# Recognizing a helix and its neighboring strands on a nucleotidyltransferase-like protein

A surface that mixes acidic and nonpolar side chains poses a problem for a binder, which must cover the oily groups without stranding charges away from water. Such a site, spanning a helix, a loop and nearby strands of a nucleotidyltransferase-like protein from Gammaproteobacteria, was the target of an 85-residue helical minibinder. All structures here were modeled, and every effect on binding is a prediction drawn from them.

Target sequence: MGHKHTKDLQMRQRLAQAAAQILAESGSRDFYAAKRKAALHLGAVDTRNMPSNAEIDQALREYQRLFRADAQPAALQNLRARALQAMEFFAPFRPKLVGSVLDGSADIHSPVVLHLFVPRLEDLDIFLMEHQIPYEQGERKVRFSAEQTLTLPVLRFYAEDTRIELVVFVQDGPLQPPLSPVDGRPMQRASLNRVRELVGPAA

Starting binder: SFTDEEYRRRFFELGKKINKKLFEMQKNGEGDPEEIKEKLSVLKEINDVLKSPDPSLYRKLFKKLKATVSGELRELFIKVFGEEL

This is the structural model for those sequences.
Amino acid sequence: MGHKHTKDLQMRQRLAQAAAQILAESGSRDFYAAKRKAALHLGAVDTRNMPSNAEIDQALREYQRLFRADAQPAALQNLRARALQAMEFFAPFRPKLVGSVLDGSADIHSPVVLHLFVPRLEDLDIFLMEHQIPYEQGERKVRFSAEQTLTLPVLRFYAEDTRIELVVFVQDGPLQPPLSPVDGRPMQRASLNRVRELVGPAA
Amino acid sequence: SFTDEEYRRRFFELGKKINKKLFEMQKNGEGDPEEIKEKLSVLKEINDVLKSPDPSLYRKLFKKLKATVSGELRELFIKVFGEEL
């Protein structure tokens, strides 16, 4: 193990920490964009030292533990309560909670991300419009296997100050859960009943 | 003139455009409360006809909106229904 390998390891760690800080401050889960911004900030144009998404996720959790420990548990609790309210509202669409609010890495900037299952996207559009909920539509690439990636509709809106993202699964889509962008394993998703247990009485 | 299904498609499109404008106004923290109320009212009328099994309501709403909308709502209405005007 020479000095060159030690410098490469240190640069990889600095990139992971910088990318994690970008994610924490923006509330984003866009690992690719965070890596690119971190590399530009550190002047690291050589990609041989680029950290994995799992390394960045680990650095994000450490950042939150060190620098947001006092506020993060309260923010997580509030976001989980907001997630439950949203899931009860969207109950006809079999909502599943995913992402940082479920896994505990969320902070005050994190969106509540739900997977919804509808016969047609139109049904959700009409539902939101009927309830006078303004929203925007985007897209998200979602991986299901090494060979299958789909572009899914994403509807975004605000419930008070909380950002809500709805990832829309239409009838006849893949039956298996999507893969986590962090580790490539099946994404953890929580049903309404599980989230009720998670939020439950504070005592 | 438009068929019943074509009216339905255009009302759905108009509803989405109004909803997008409402979202932009909310996100920017801007928007006249009266403009917001008008947009929400029109959006409700659109949703009511989209839910109804009676397609005659499409032509009734079209005539009403053609006579009553102004400003940005009129611009959106013309963009979506210009061929029928």

The binder faced the site with its first two helices. Below, residues numbered above 100 belong to the target and all others to the binder. Each variant was compared with the parent sequence, the best design up to that point.

## 1. K20M

K20, in binder helix 1, grazed target Y135. Predicted binding after K20M was worse than that of the parent sequence. Methionine only brushed Y135 and E136, so the edit may have sacrificed a positive charge near an acidic surface for little packing.

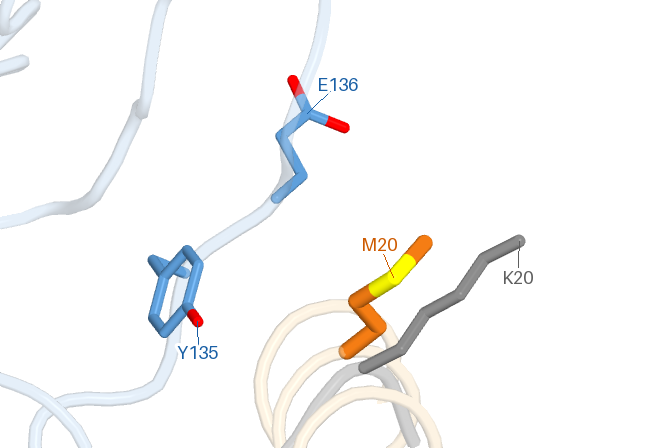
K20M beside target Y135 and E136, with the old side chain gray, the new one orange and target residues blue. Here and below, any dashes link polar atoms that lie close in one sampled model; only those that persist from model to model count as bonds in the text.

## 2. F12L

F12, in helix 1, lay against E122, D125, I126 and M129 of the target helix. With F12L, predicted affinity rose, and this variant became the parent sequence. Leucine retained only the E122 contact, and binder N19 lost its hydrogen bond to the I133 backbone. These losses do not explain the gain, though a smaller side chain may have fitted more easily.

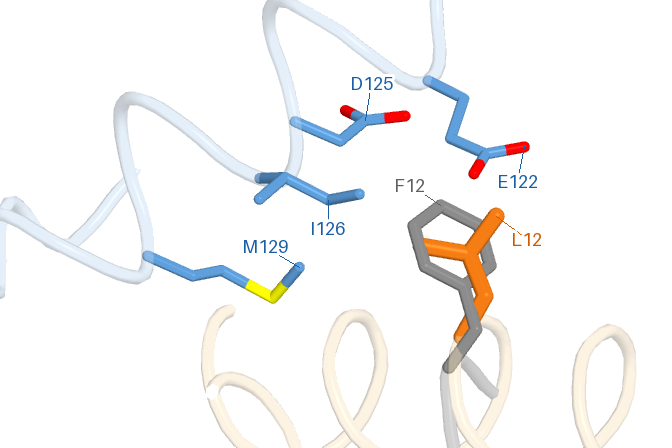
F12L with target E122, D125, I126 and M129.

## 3. Q26I

Q26, in helix 1, scarcely reached P134 in the target loop. Given Q26I, the binder was expected to bind worse. Isoleucine did rest against P134, but that contact apparently could not repay the loss of a flexible, polar side chain.

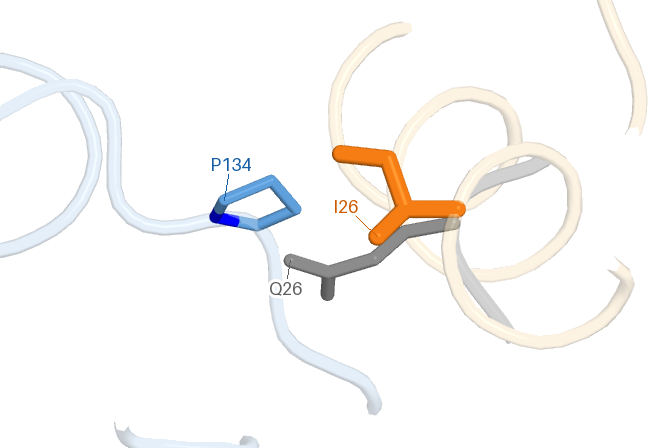
Q26I beside target P134.

## 4. F23K

F23, in helix 1, covered a target patch formed by P134, Y135, E136, F157 and Y158. Modeled binding after F23K was far worse than that of the parent sequence. Lysine kept only P134. Binder N19 regained its bond to I133 but stopped packing against Y135, and L22 left P134. A thin, charged chain was probably a poor cover for this largely nonpolar patch.

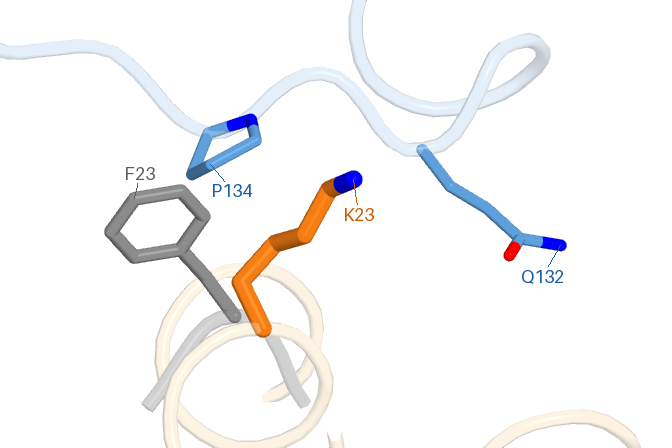
F23K with target Q132 and P134, the old binder laid onto the new pose.

## 5. K16M and F23D

K16, in helix 1, formed a salt bridge with target D125 and a hydrogen bond with Q137, while F23 occupied its patch. With K16M and F23D, computed affinity fell. The binder took a different pose, with M16 against M129, P134 and Y135, and D23 salt-bridged to R156 but near the like-charged E136. The new contacts presumably could not replace the old, though neither edit can be blamed alone.

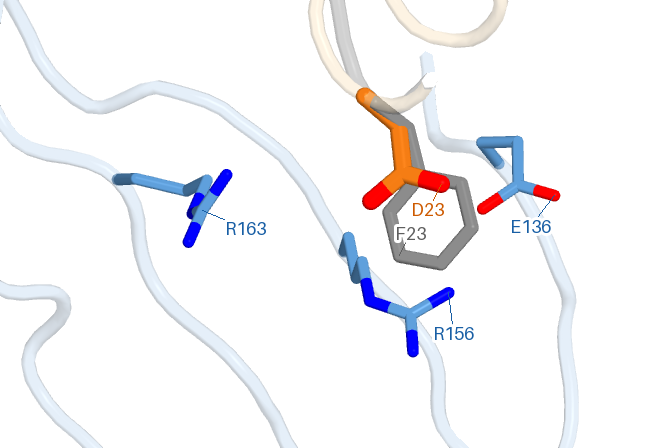
F23D with target E136, R156 and R163, the old binder laid onto the new pose.

## 6. F23M

The F23 ring reached from target P134 across to F157 and Y158. Given F23M, the binder was predicted to bind far worse. Methionine held P134, Y135 and E136 but missed F157 and Y158, and binder L22 lost P134. Hydrophobicity alone seemed insufficient without a ring's breadth.

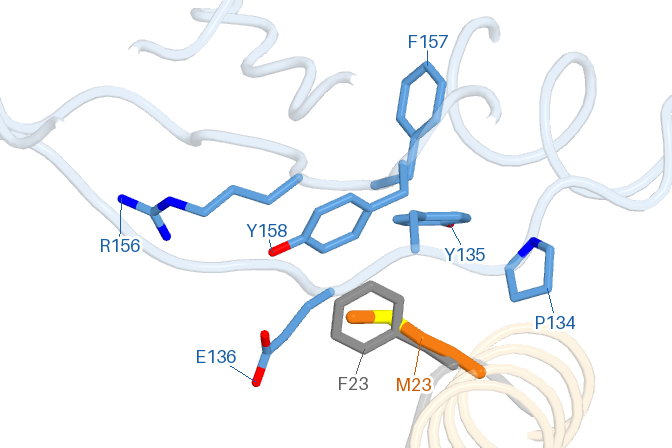
F23M with target P134 to E136 and R156 to Y158.

## 7. G15I

G15, in helix 1, lay just within reach of target M129. Predicted binding after G15I was far worse than that of the parent sequence. No reliable pose emerged, plausibly because a branched side chain needed room that glycine had left for the target.

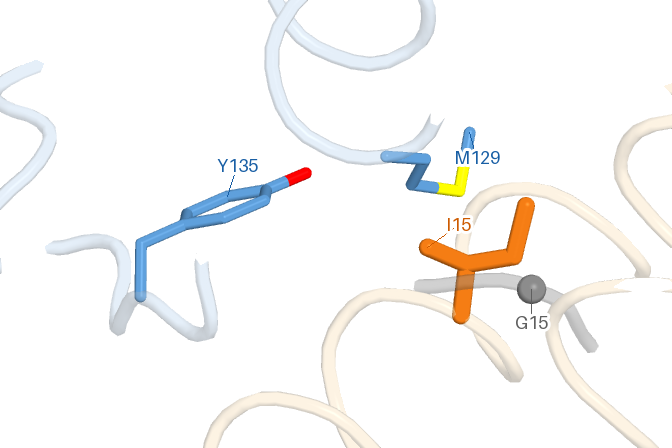
G15I with target M129 and Y135.

## 8. F23H and L50I

F23 sat on its patch, and L50, in helix 2, leaned on target I126. With F23H and L50I, modeled affinity fell sharply. I50 still met I126, while H23 lost F157. The smaller, more polar ring was the likelier cause, but the edits were not separated.

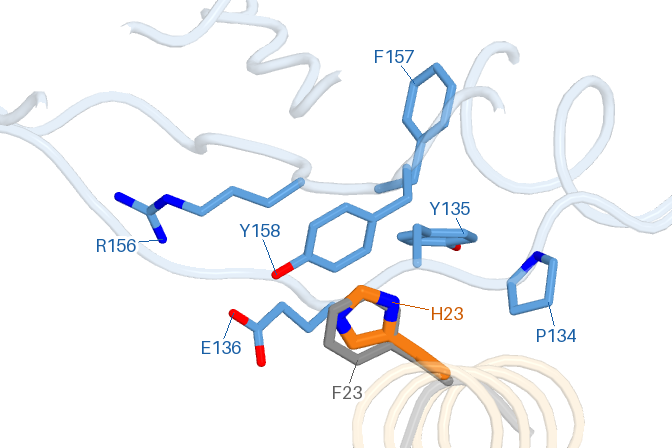
F23H with target P134 to E136 and R156 to Y158.

## 9. Q26R

Q26 made only glancing contact with target P134. Given Q26R, the binder was expected to bind less well. Arginine reached Y158 and hydrogen-bonded to the E160 backbone, added contacts that leave the decline unexplained.

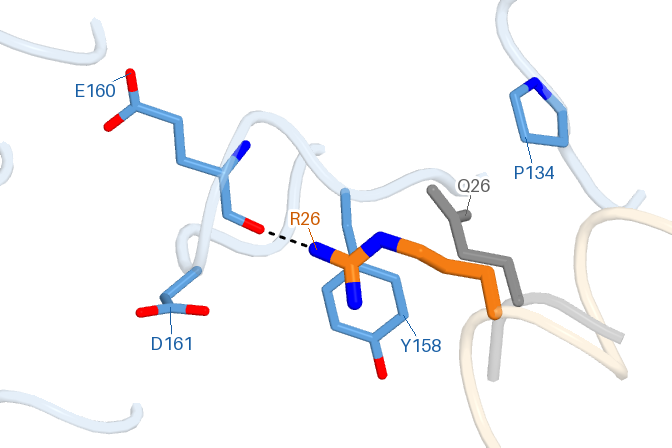
Q26R with target P134, Y158, E160 and D161.

## 10. L43H

L43, in helix 2, rested on target M129. Computed binding after L43H was far worse than that of the parent sequence. The binder could not be placed with confidence, suggesting that a rigid, polar ring fitted badly beside the methionine.

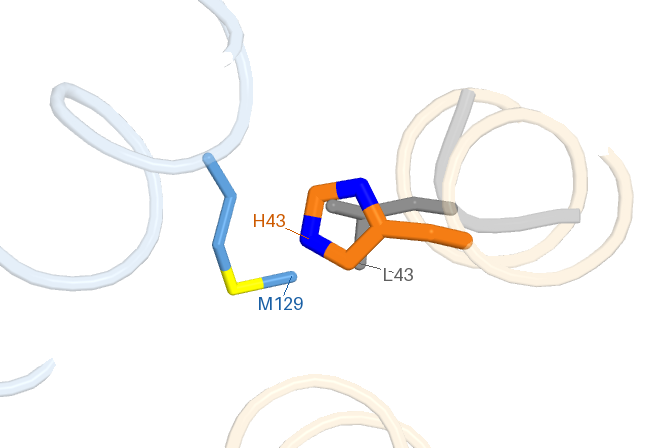
L43H beside target M129.

## 11. V80I

V80, in helix 4, had no persistent contact with the target. With V80I, predicted affinity held about steady, and the edit was not kept. Isoleucine likewise found no lasting partner, as suits a conservative change outside the interface.

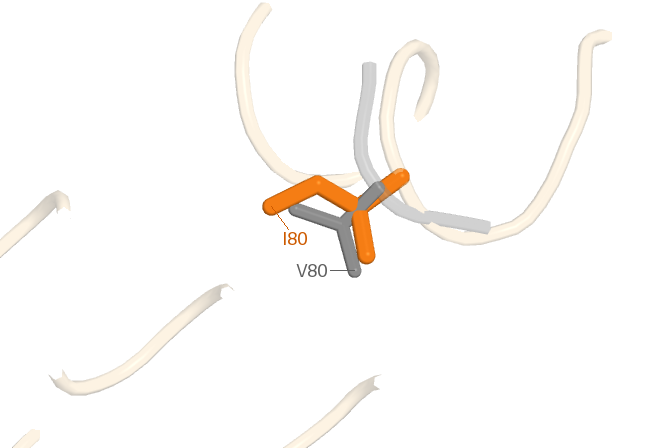
V80I, with no target residue close enough to be drawn.

## 12. F23W

F23 touched target P134, Y135, E136, F157 and Y158. Given F23W, the binder was predicted to bind worse. Tryptophan met the same residues, so the contacts offer no explanation, although its larger ring may have fitted less comfortably.

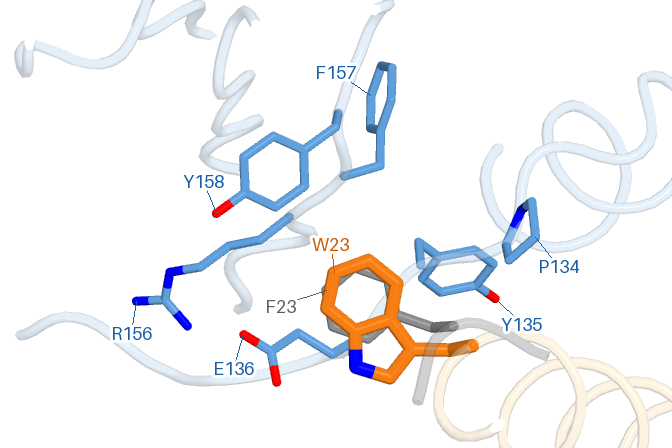
F23W with target P134 to E136 and R156 to Y158.

## 13. K16N and L43V

K16 engaged target D125 and Q137, and L43 touched M129. Modeled binding after K16N and L43V was worse than that of the parent sequence. N16 hydrogen-bonded to Y135 instead, and V43 stayed on M129. Binder L12 gained D125, and K20 made a backbone-to-backbone hydrogen bond with Y135. Losing the lysine's charge may have outweighed these gains, but valine could also have contributed.

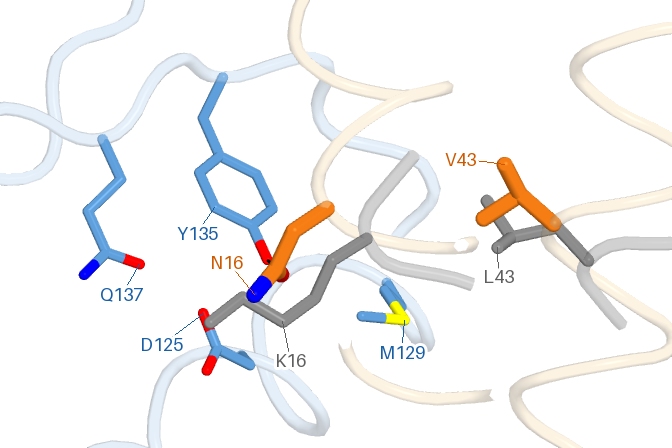
K16N and L43V with target D125, M129, Y135 and Q137.

## 14. R8H and F23N

R8, in helix 1, formed a salt bridge with target E122, while F23 covered its patch farther along. With R8H and F23N, computed affinity fell steeply. No dependable pose remained, perhaps because the helix had lost two widely spaced anchors at once.

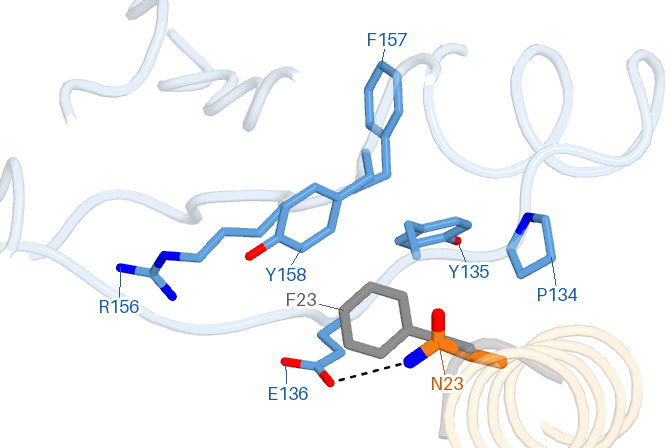
F23N with target P134 to E136 and R156 to Y158.

## 15. D32T and L43S

D32, in a binder loop, had no regular target partner, while L43 pressed against M129. Given D32T and L43S, the binder was expected to bind better, and both edits entered the parent sequence. T32 remained outside the interface, and S43 only skimmed M129. Serine may have relieved crowding, or removing a negative charge may have eased the approach to an acidic site. Neither edit was tested alone.

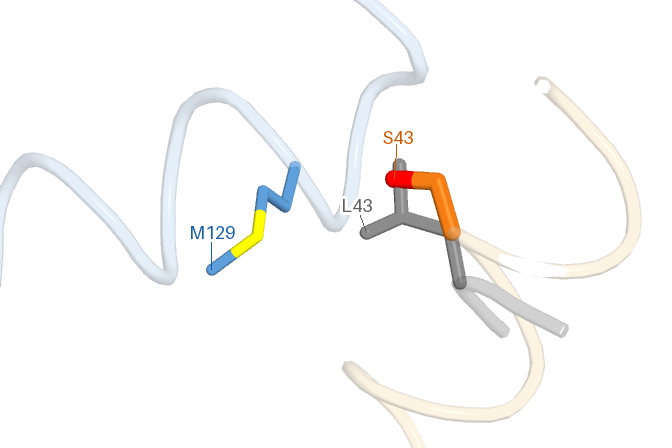
L43S beside target M129.

## 16. K20R and F23W

K20 lightly touched target Y135 and E136, both part of the patch under F23. Predicted binding after K20R and F23W was worse than that of the parent sequence. R20 formed a salt bridge with E136, and binder N19 and N47 gained hydrogen bonds to the target backbone, but W23 lost F157 and Y158. Tryptophan, already unfavorable alone, was the likelier liability.

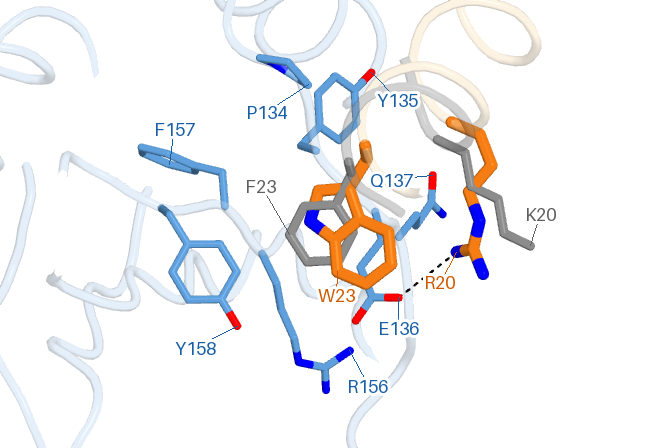
K20R and F23W with target P134 to Q137 and R156 to Y158.

## 17. N47A

N47, in helix 2, lay against target M129 and E130. With N47A, predicted affinity rose, and the edit was kept. Alanine preserved both contacts. Binder L12 gained D125, and L40 met Q132 through packing and a backbone hydrogen bond, although K16 lost its salt bridge with D125. A small, helix-favoring residue may have let helix 2 settle more snugly.

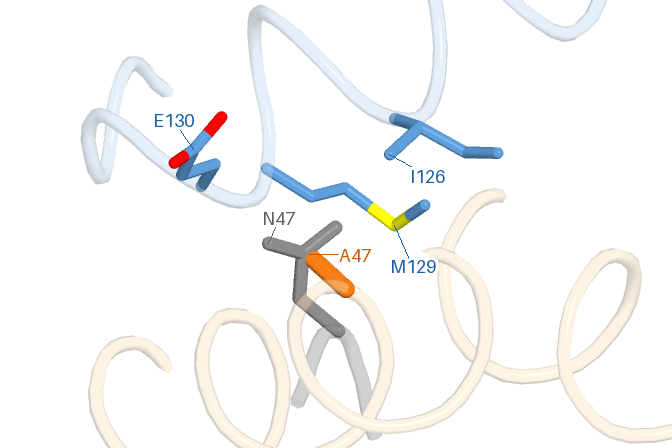
N47A with target I126, M129 and E130.

## What the target asks of a binder

Variant 17 was the best overall. It carried F12L, D32T, L43S and N47A, and was predicted to bind far better than the starting binder, with a confidently modeled interface.

Final binder: SFTDEEYRRRFLELGKKINKKLFEMQKNGEGTPEEIKEKLSVSKEIADVLKSPDPSLYRKLFKKLKATVSGELRELFIKVFGEEL

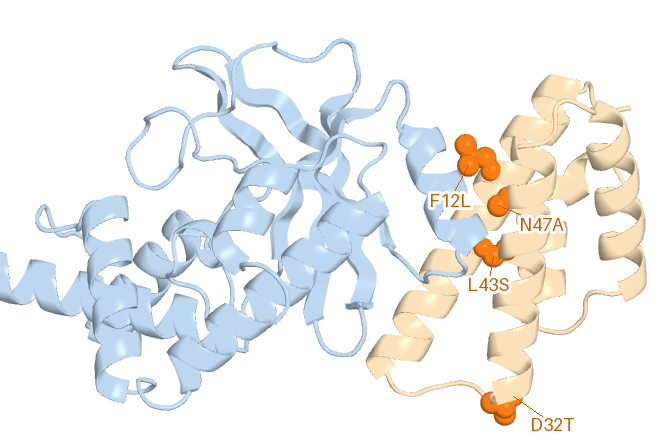
The final complex, with the target pale blue, the binder pale orange and side chains that differ from the start as orange spheres.

The predictions most clearly favored phenylalanine at binder position 23, spanning target P134, Y135, E136, F157 and Y158. Every variant that replaced it fared worse. Around this anchor, N19 and the K20 backbone engaged Y135, while L22, L40 and L50 supplied nonpolar packing. Basic residues faced the acidic target helix, with R8 salt-bridged to E122, K51 to E130, and K16 lying against D125 while hydrogen-bonding to Q137.

Near target M129, the predictions favored modest size: leucine over phenylalanine at 12, glycine at 15, alanine at 47 and, in company with D32T, serine at 43. They disfavored isoleucine at 15, histidine at 43, methionine at 20, and isoleucine or arginine at 26, where extra contacts came with weaker predicted binding.